Biochemist: What are we starting from, and how does it sit?

Structural biologist: A 69-residue minibinder against a protein-N(Pi)-phosphohistidine--sugar phosphotransferase from Companilactobacillus. Every structure and outcome here is a model's prediction, plausible but unverified by measurement.

Biochemist: The target sequence is: MGLFSRKKVDEFVAPANGKLIHLDKVSDPVFSQKLMGDGFAVAPSDGTIVAPIGGVIGTVFPTKHALMITSKHGLEIMLHLGIDTVELKGKPFEMFIKEGETVKTGQKLATMDLEQIKAAKKDSSIMTIITNSDAVKEMGTFEEKDVLAGDQALDVTIN

And the starting binder is: DLLEEARRELRPFIREFVLAHLRGDVEVWYDVDTDSPVFEAELPDGRYLVLRVSEEGVDIDFTRDRLRR

Predicted structure:
Amino acid sequence: MGLFSRKKVDEFVAPANGKLIHLDKVSDPVFSQKLMGDGFAVAPSDGTIVAPIGGVIGTVFPTKHALMITSKHGLEIMLHLGIDTVELKGKPFEMFIKEGETVKTGQKLATMDLEQIKAAKKDSSIMTIITNSDAVKEMGTFEEKDVLAGDQALDVTIN
Amino acid sequence: DLLEEARRELRPFIREFVLAHLRGDVEVWYDVDTDSPVFEAELPDGRYLVLRVSEEGVDIDFTRDRLRR
Repeated sequence: MGLFSRKKVDEFVAPANGKLIHLDKVSDPVFSQKLMGDGFAVAPSDGTIVAPIGGVIGTVFPTKHALMITSKHGLEIMLHLGIDTVELKGKPFEMFIKEGETVKTGQKLATMDLEQIKAAKKDSSIMTIITNSDAVKEMGTFEEKDVLAGDQALDVTIN
Repeated sequence: DLLEEARRELRPFIREFVLAHLRGDVEVWYDVDTDSPVFEAELPDGRYLVLRVSEEGVDIDFTRDRLRR
């Protein structure tokens, strides 16, 4: 019944300064083939990381290369800092939030040391992945472009 | 679409797959006999979840031995 339905939309922002790119451009096929879910990536120009969407922080992994966010409309989001960066054992990362904390869209979450990641010959791309695909009614579209942290990136309509 | 089929076949195991990836326990290689990518996730119980995505379809299998040489 459409007369009284309200459209549920989560509005994602870029989690870092850099280049907003489509997920299929990421070098790791697990991400690029969307095996863990659809989303987007930022190739960062600096290491300040903000929440791509407000919600409740779930798991922050012990190596600090990834964290989970549950949005207010129930999307489960993985924020993944770099590719294969679990191997760096947390060294490039500092977290300013903890599991259970409520954050706002654009709130500073972390820093990542881009020079350490580059020195380890790893890709610094930051992936924002919606892991509960059944909750997604429609993934919005976006053009690849230069962004600042907090710039609009992707709108997702929820079932 | 083969990618949608892959995601659907993986869905019952998505939590284990995501955790394996986050631990660094997912490897990707190309099977020379089938010329297709293989995604192999090491599970906590010692098995491997193996996902193949090829023009012939999507295949998920569990094995006790690592398939990569």

Structural biologist: Binder helix 1 lies along target Q33, K34 and L35, and its R11 pairs with target D134. Helix 2 covers a largely hydrophobic patch that includes target V30, F31, M36, F61 and M78. From the strands, binder V28, F39 and L51 reach the stretch between target P29 and L35.

Biochemist: Take L3D/A6G in helix 1, where L3 rests on target Q33 and A6 grazes L35. Is it predicted to outperform the starting design?

Structural biologist: No, it underperforms badly, and the model cannot place it reliably. Aspartate removes a hydrophobic side chain and glycine tends to loosen helices, so either could be responsible.

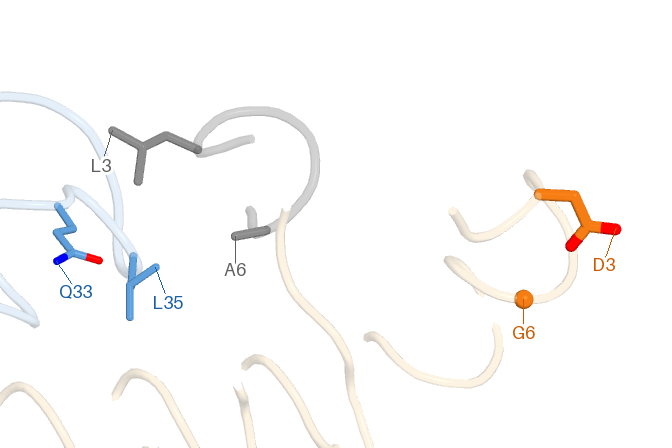
L3D/A6G laid onto the earlier pose near target Q33 and L35, with old side chains gray, new ones orange and target residues blue. Throughout, dashed lines are the polar contacts of just the one model drawn; only those that persist from model to model count as bonds in the text.

Biochemist: V18, in helix 2, sits against target M36. Does V18I improve predicted binding?

Structural biologist: Yes, it goes up. Isoleucine keeps M36 and also reaches target T131, so its extra carbon probably fills spare room. This mutant becomes the incumbent, the best design so far and the base for further replacements.

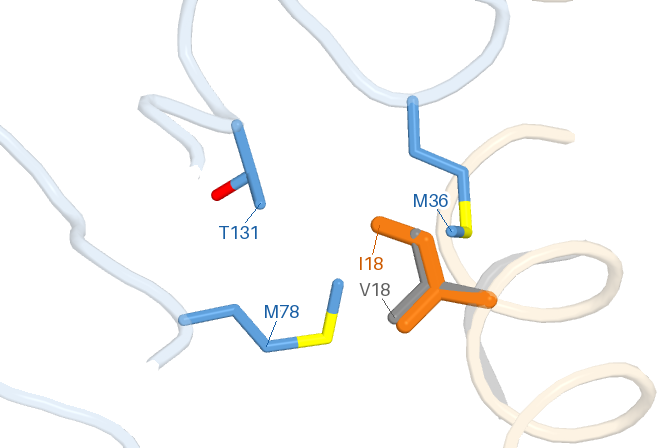
V18I beside target M36, M78 and T131.

Biochemist: A6K/R7D changes the alanine near target L35 and an arginine that lies on K34 and L35, hydrogen-bonding to the Q33 and K34 backbone. Is it a weaker binder in the model?

Structural biologist: Yes, far weaker, with no dependable docking. Aspartate cannot donate arginine's hydrogen bonds, though the lysine may also do harm.

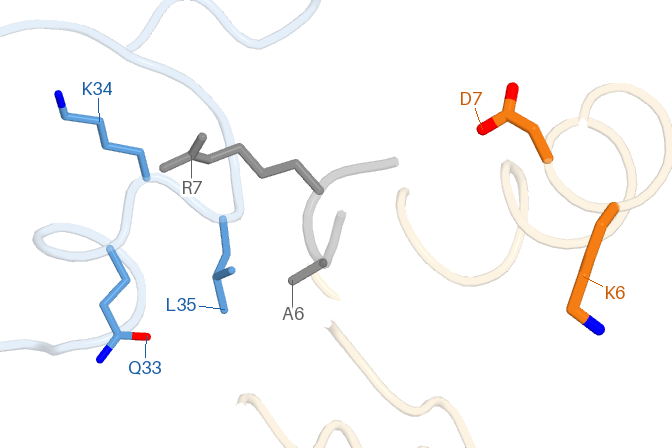
A6K/R7D laid onto the earlier pose near target Q33, K34 and L35.

Biochemist: Binder P37, in strand 2, has no consistent target contact. Is P37Q predicted to be worse than the incumbent?

Structural biologist: No, it is better, and we keep it. The glutamine hydrogen-bonds to target Q33. That bond may explain the gain, and removing proline might also suit the strand.

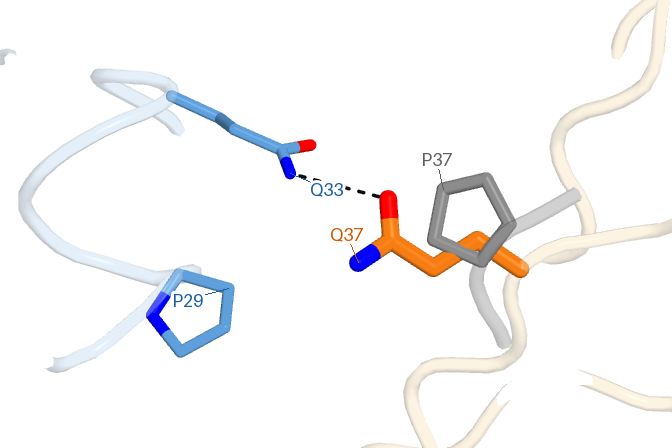
P37Q beside target P29 and Q33.

Biochemist: H21, in helix 2, hydrogen-bonds to target D28 and contacts V30, F31 and M36. Would H21V be expected to outperform the incumbent?

Structural biologist: No, it is on par, so histidine stays. Valine retains V30 and M36 but gives up D28 and F31, suggesting that those two are dispensable while some hydrophobic packing remains.

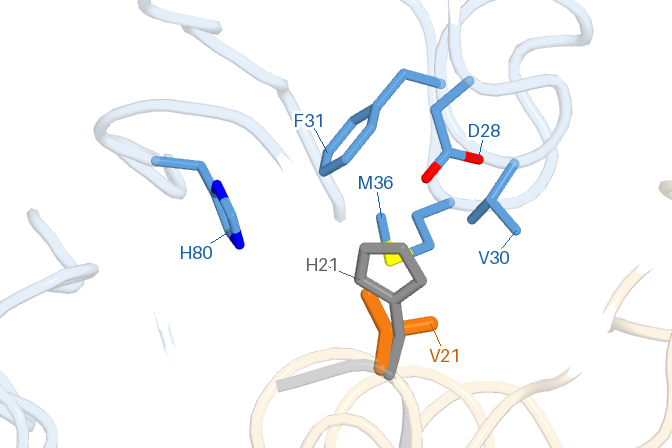
H21V among target D28, V30, F31, M36 and H80.

Biochemist: R23, in the same helix, only brushes target V86. Does R23K help predicted binding?

Structural biologist: No, it stays about the same, and we retain arginine. Lysine leans on target F61, but swapping one long cation for another seems to matter little here.

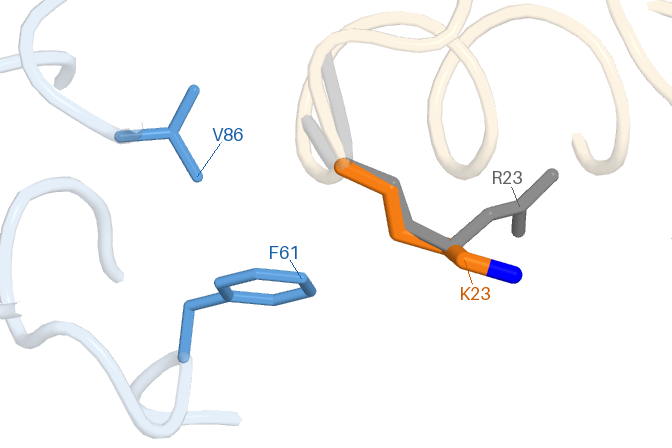
R23K near target F61 and V86.

Biochemist: Its neighbour L22 nestles against target F61 and M78, with a backbone hydrogen bond to H65. Does the model make L22V a weaker binder?

Structural biologist: Yes, much weaker. Valine keeps those contacts and adds M36 and H80, while binder R23 meets F61. But the pose shifts: binder L3 leaves Q33, and R7 stops packing against K34 and L35. The shorter side chain may draw helix 2 inward at the expense of helix 1.

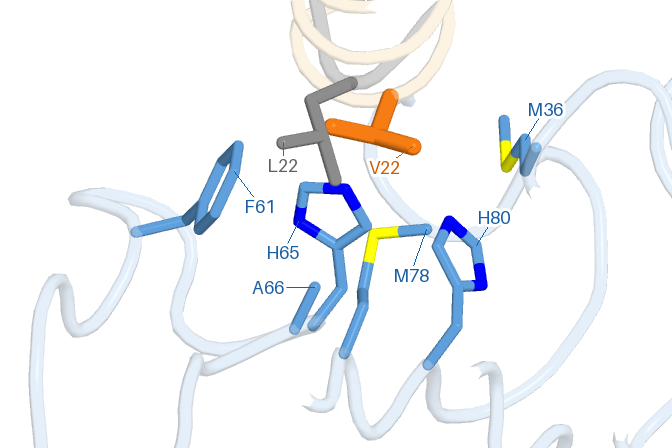
L22V among target M36, F61, H65, M78 and H80.

Biochemist: G24, in the loop after helix 2, skims target V86. Is G24W computed to be worse?

Structural biologist: Yes, far worse, and no trustworthy pose emerges. Tryptophan may be too bulky, or the turn may need backbone angles that favor glycine.

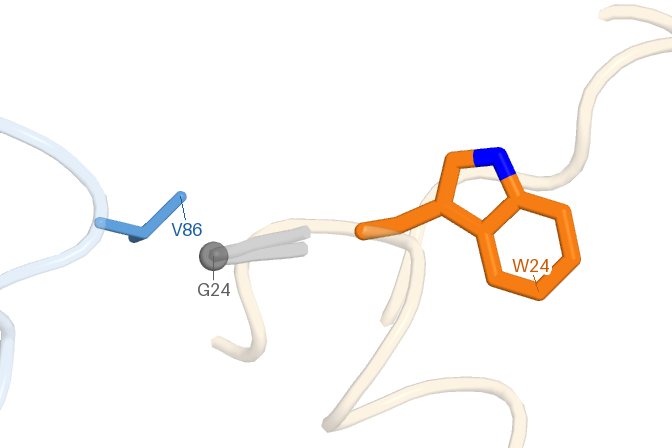
G24W laid onto the earlier pose near target V86.

Biochemist: R7V/F17A replaces the arginine lying along target Q33 to L35 and a helix 2 ring that covers V30, L35 and M36. Does it beat the incumbent in the predictions?

Structural biologist: No, it falls far behind, without a convincing placement. Both helices lose a large contacting side chain, and this mutant cannot apportion the blame.

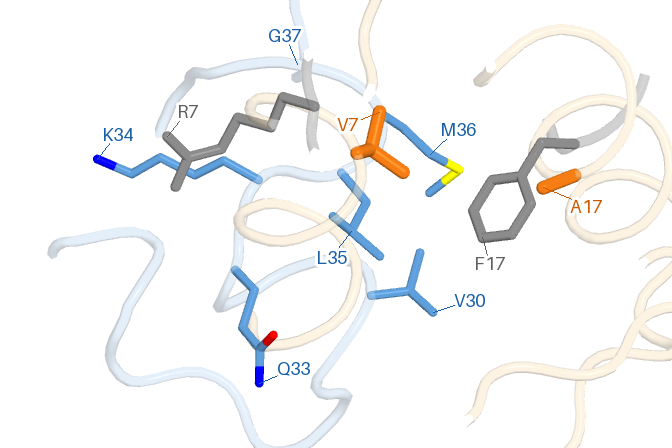
R7V/F17A laid onto the earlier pose near target V30, Q33, K34, L35 and M36.

Biochemist: H21G/Y30R changes the histidine facing target D28, V30, F31 and M36, plus a strand 1 tyrosine with no lasting target contact. Does predicted binding improve?

Structural biologist: No, it drops sharply. Neither new residue holds on to the target, and binder R7 loses L35. Since valine is tolerated at 21, glycine may remove too much packing or weaken the helix, but Y30R could also disturb the fold.

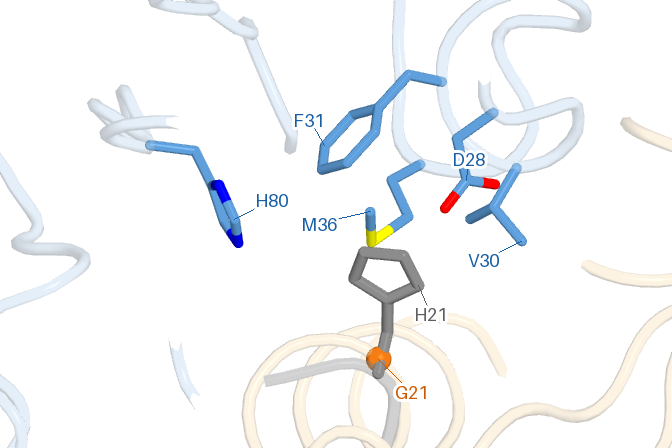
H21G among target D28, V30, F31, M36 and H80.

Biochemist: What about F17V alone, replacing the ring over target V30, L35 and M36? Should we expect weaker binding?

Structural biologist: Yes, much weaker, and the model finds no settled arrangement. Valine is hydrophobic but presumably too small to span those three residues. That could also suffice to explain R7V/F17A.

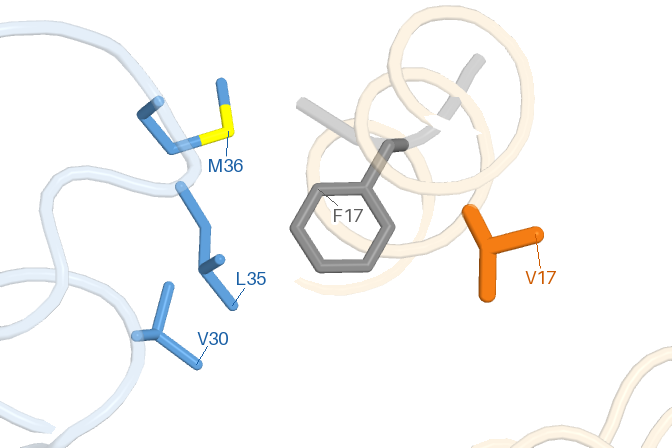
F17V laid onto the earlier pose near target V30, L35 and M36.

Biochemist: In helix 1, L10 contacts target L35, and in strand 2, F39 contacts P29, V30 and L35. Is L10N/F39L predicted to be worse?

Structural biologist: Yes, by a wide margin, and its position is uncertain. One replacement is polar and the other smaller, so together they probably erode the hydrophobic enclosure of L35. Their separate effects are unknown.

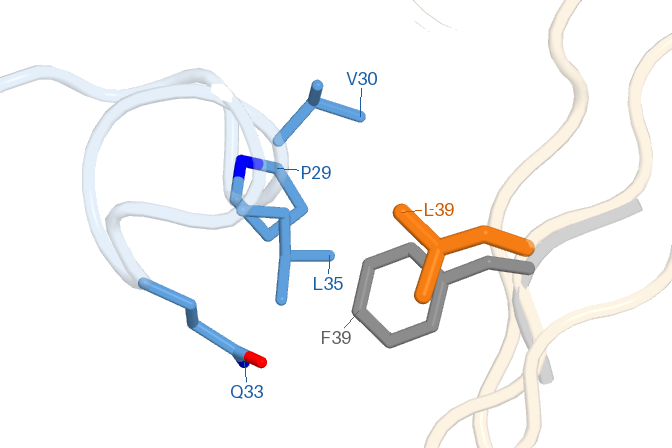
F39L near target P29, V30, Q33 and L35.

Biochemist: R7 hydrogen-bonds to the target's Q33 backbone and lies across K34 and L35. Is R7E alone expected to outperform the incumbent?

Structural biologist: No, it underperforms heavily and cannot be docked with confidence. An acid might look attractive near target K34, but glutamate is shorter and cannot donate a hydrogen bond to a backbone carbonyl, which is probably what arginine does.

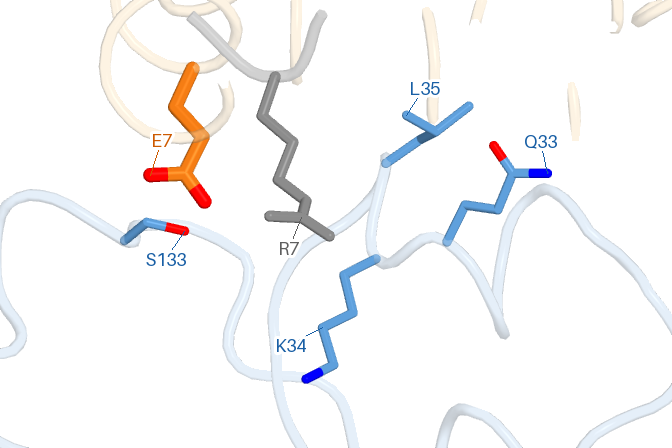
R7E laid onto the earlier pose near target Q33, K34, L35 and S133.

Biochemist: I14, in helix 2, now only grazes target L35 and M36, and V53, in strand 3, has no regular contact. Does I14K/V53I raise predicted binding?

Structural biologist: Yes, and it becomes the incumbent. Lysine lies against M36 and hydrogen-bonds to target S133 and the T131 backbone. I53 just brushes Q33, while binder R7 loses L35. Lysine's hydrocarbon stem and polar tip seem suited to this boundary, but neither replacement appears alone, so the credit belongs to the pair.

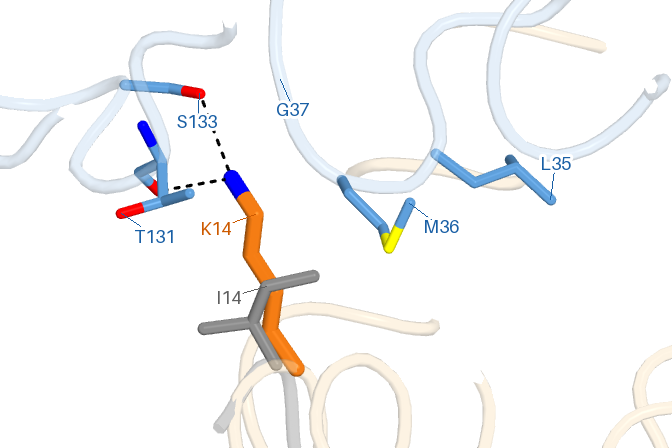
I14K beside target L35, M36, T131 and S133.

Biochemist: Back to F39, which covers target P29, V30 and L35. Is F39W a weaker binder in the model?

Structural biologist: Yes, far weaker. Tryptophan contacts Q33 and L35 but leaves P29 and V30, and binder Q37 loses its hydrogen bond to Q33. The larger ring apparently cannot fit where phenylalanine does.

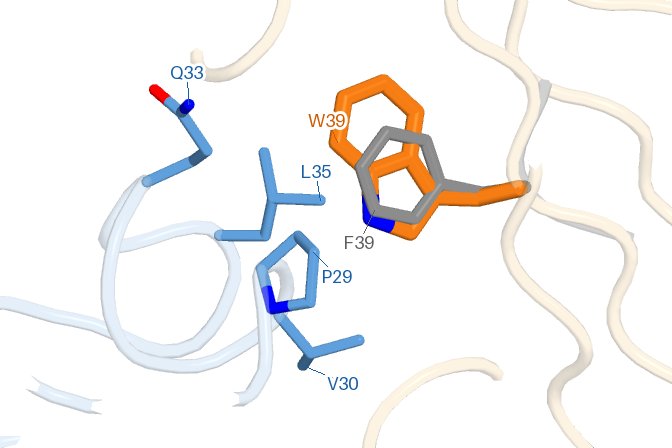
F39W among target P29, V30, Q33 and L35.

Biochemist: F17I/Q37S replaces the ring on target V30, L35 and M36, and the glutamine bonded to Q33. Is the prediction worse?

Structural biologist: Yes, much worse. Isoleucine scarcely reaches M36, and serine makes no stable contact. Elsewhere, binder R7 loses K34, F39 loses P29 and L51 loses L35. Both new side chains look too short, although their effects cannot be separated.

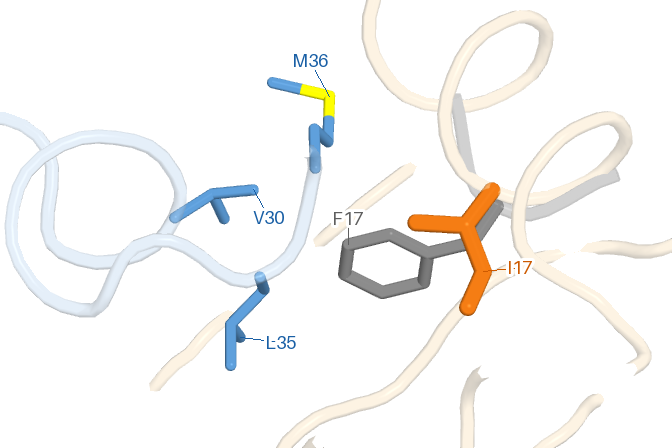
F17I near target V30, L35 and M36.

Biochemist: R11, in helix 1, forms a salt bridge with target D134. Is R11F predicted to outperform the incumbent?

Structural biologist: No, they are level, so arginine stays. Phenylalanine rests against D134 instead. The salt bridge may contribute little, as is common for exposed ones, or the packing may compensate.

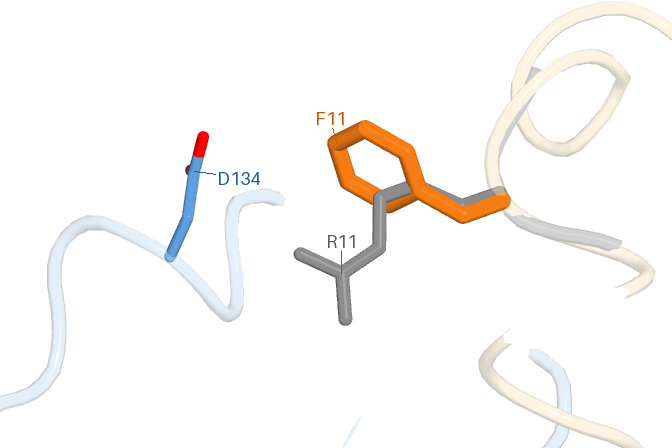
R11F beside target D134.

Biochemist: R7 holds the target's Q33 backbone and K34, while L22 contacts F61, M78 and H65. Does R7L/L22Y improve predicted binding?

Structural biologist: No, it falls steeply. Leucine at 7 touches only L35, and tyrosine packs against F61, H65, A66 and M78. Binder R11 gains packing on D134 and F39 on Q33, but L19 leaves F61, and the hydrogen bonds from H21 to D28 and Q37 to Q33 disappear. Losing arginine's anchor, wedging in a larger ring, or both could unseat the binder.

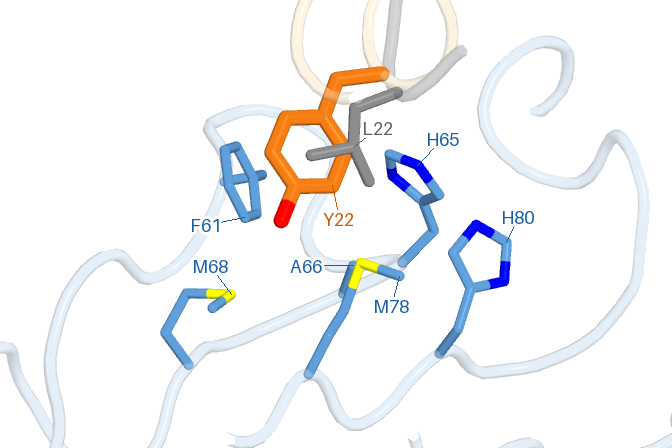
L22Y among target F61, H65, A66, M78 and H80.

Biochemist: Which design comes out best overall?

Structural biologist: The one carrying I14K/V18I/P37Q/V53I. It is predicted to bind far better than the start, with a confidently modelled interface. Its sequence is: DLLEEARRELRPFKREFILAHLRGDVEVWYDVDTDSQVFEAELPDGRYLVLRISEEGVDIDFTRDRLRR

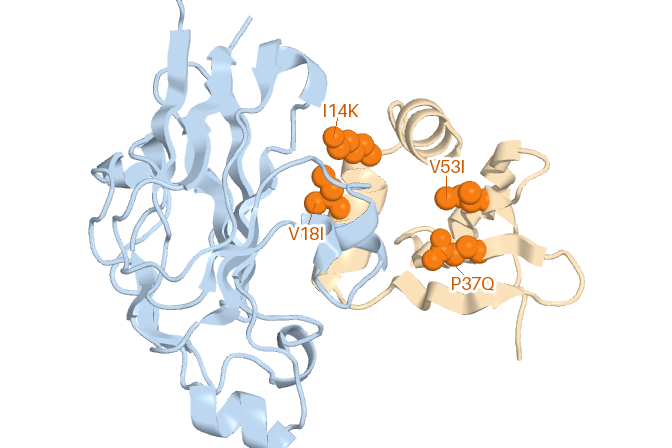
The final complex, with the target pale blue, the binder pale orange and the side chains that differ from the start as orange spheres.

Biochemist: So what does this target want from a binder?

Structural biologist: The predictions favor closely fitted hydrophobic cover for target V30, L35 and M36. That means phenylalanine at binder positions 17 and 39 and isoleucine at 18, with L10 and L51 alongside. Leucine at 22 suits target F61 and M78, and glycine is the safer choice at 24.

Around that core, they favor long polar side chains: arginine at 7 for the target's Q33 backbone, glutamine at 37 for Q33, and lysine at 14 for T131 and S133, supported only together with I53. Binder positions 11, 21 and 23 each tolerate the single alternative tried alone.

They argue against shrinking F17 or L22, enlarging F39 or G24, and putting an acid at 7. Mutants that introduce glycine into a helix also fare poorly, though always with a second replacement. New contacts seem to help only when the rest of the binder stays seated.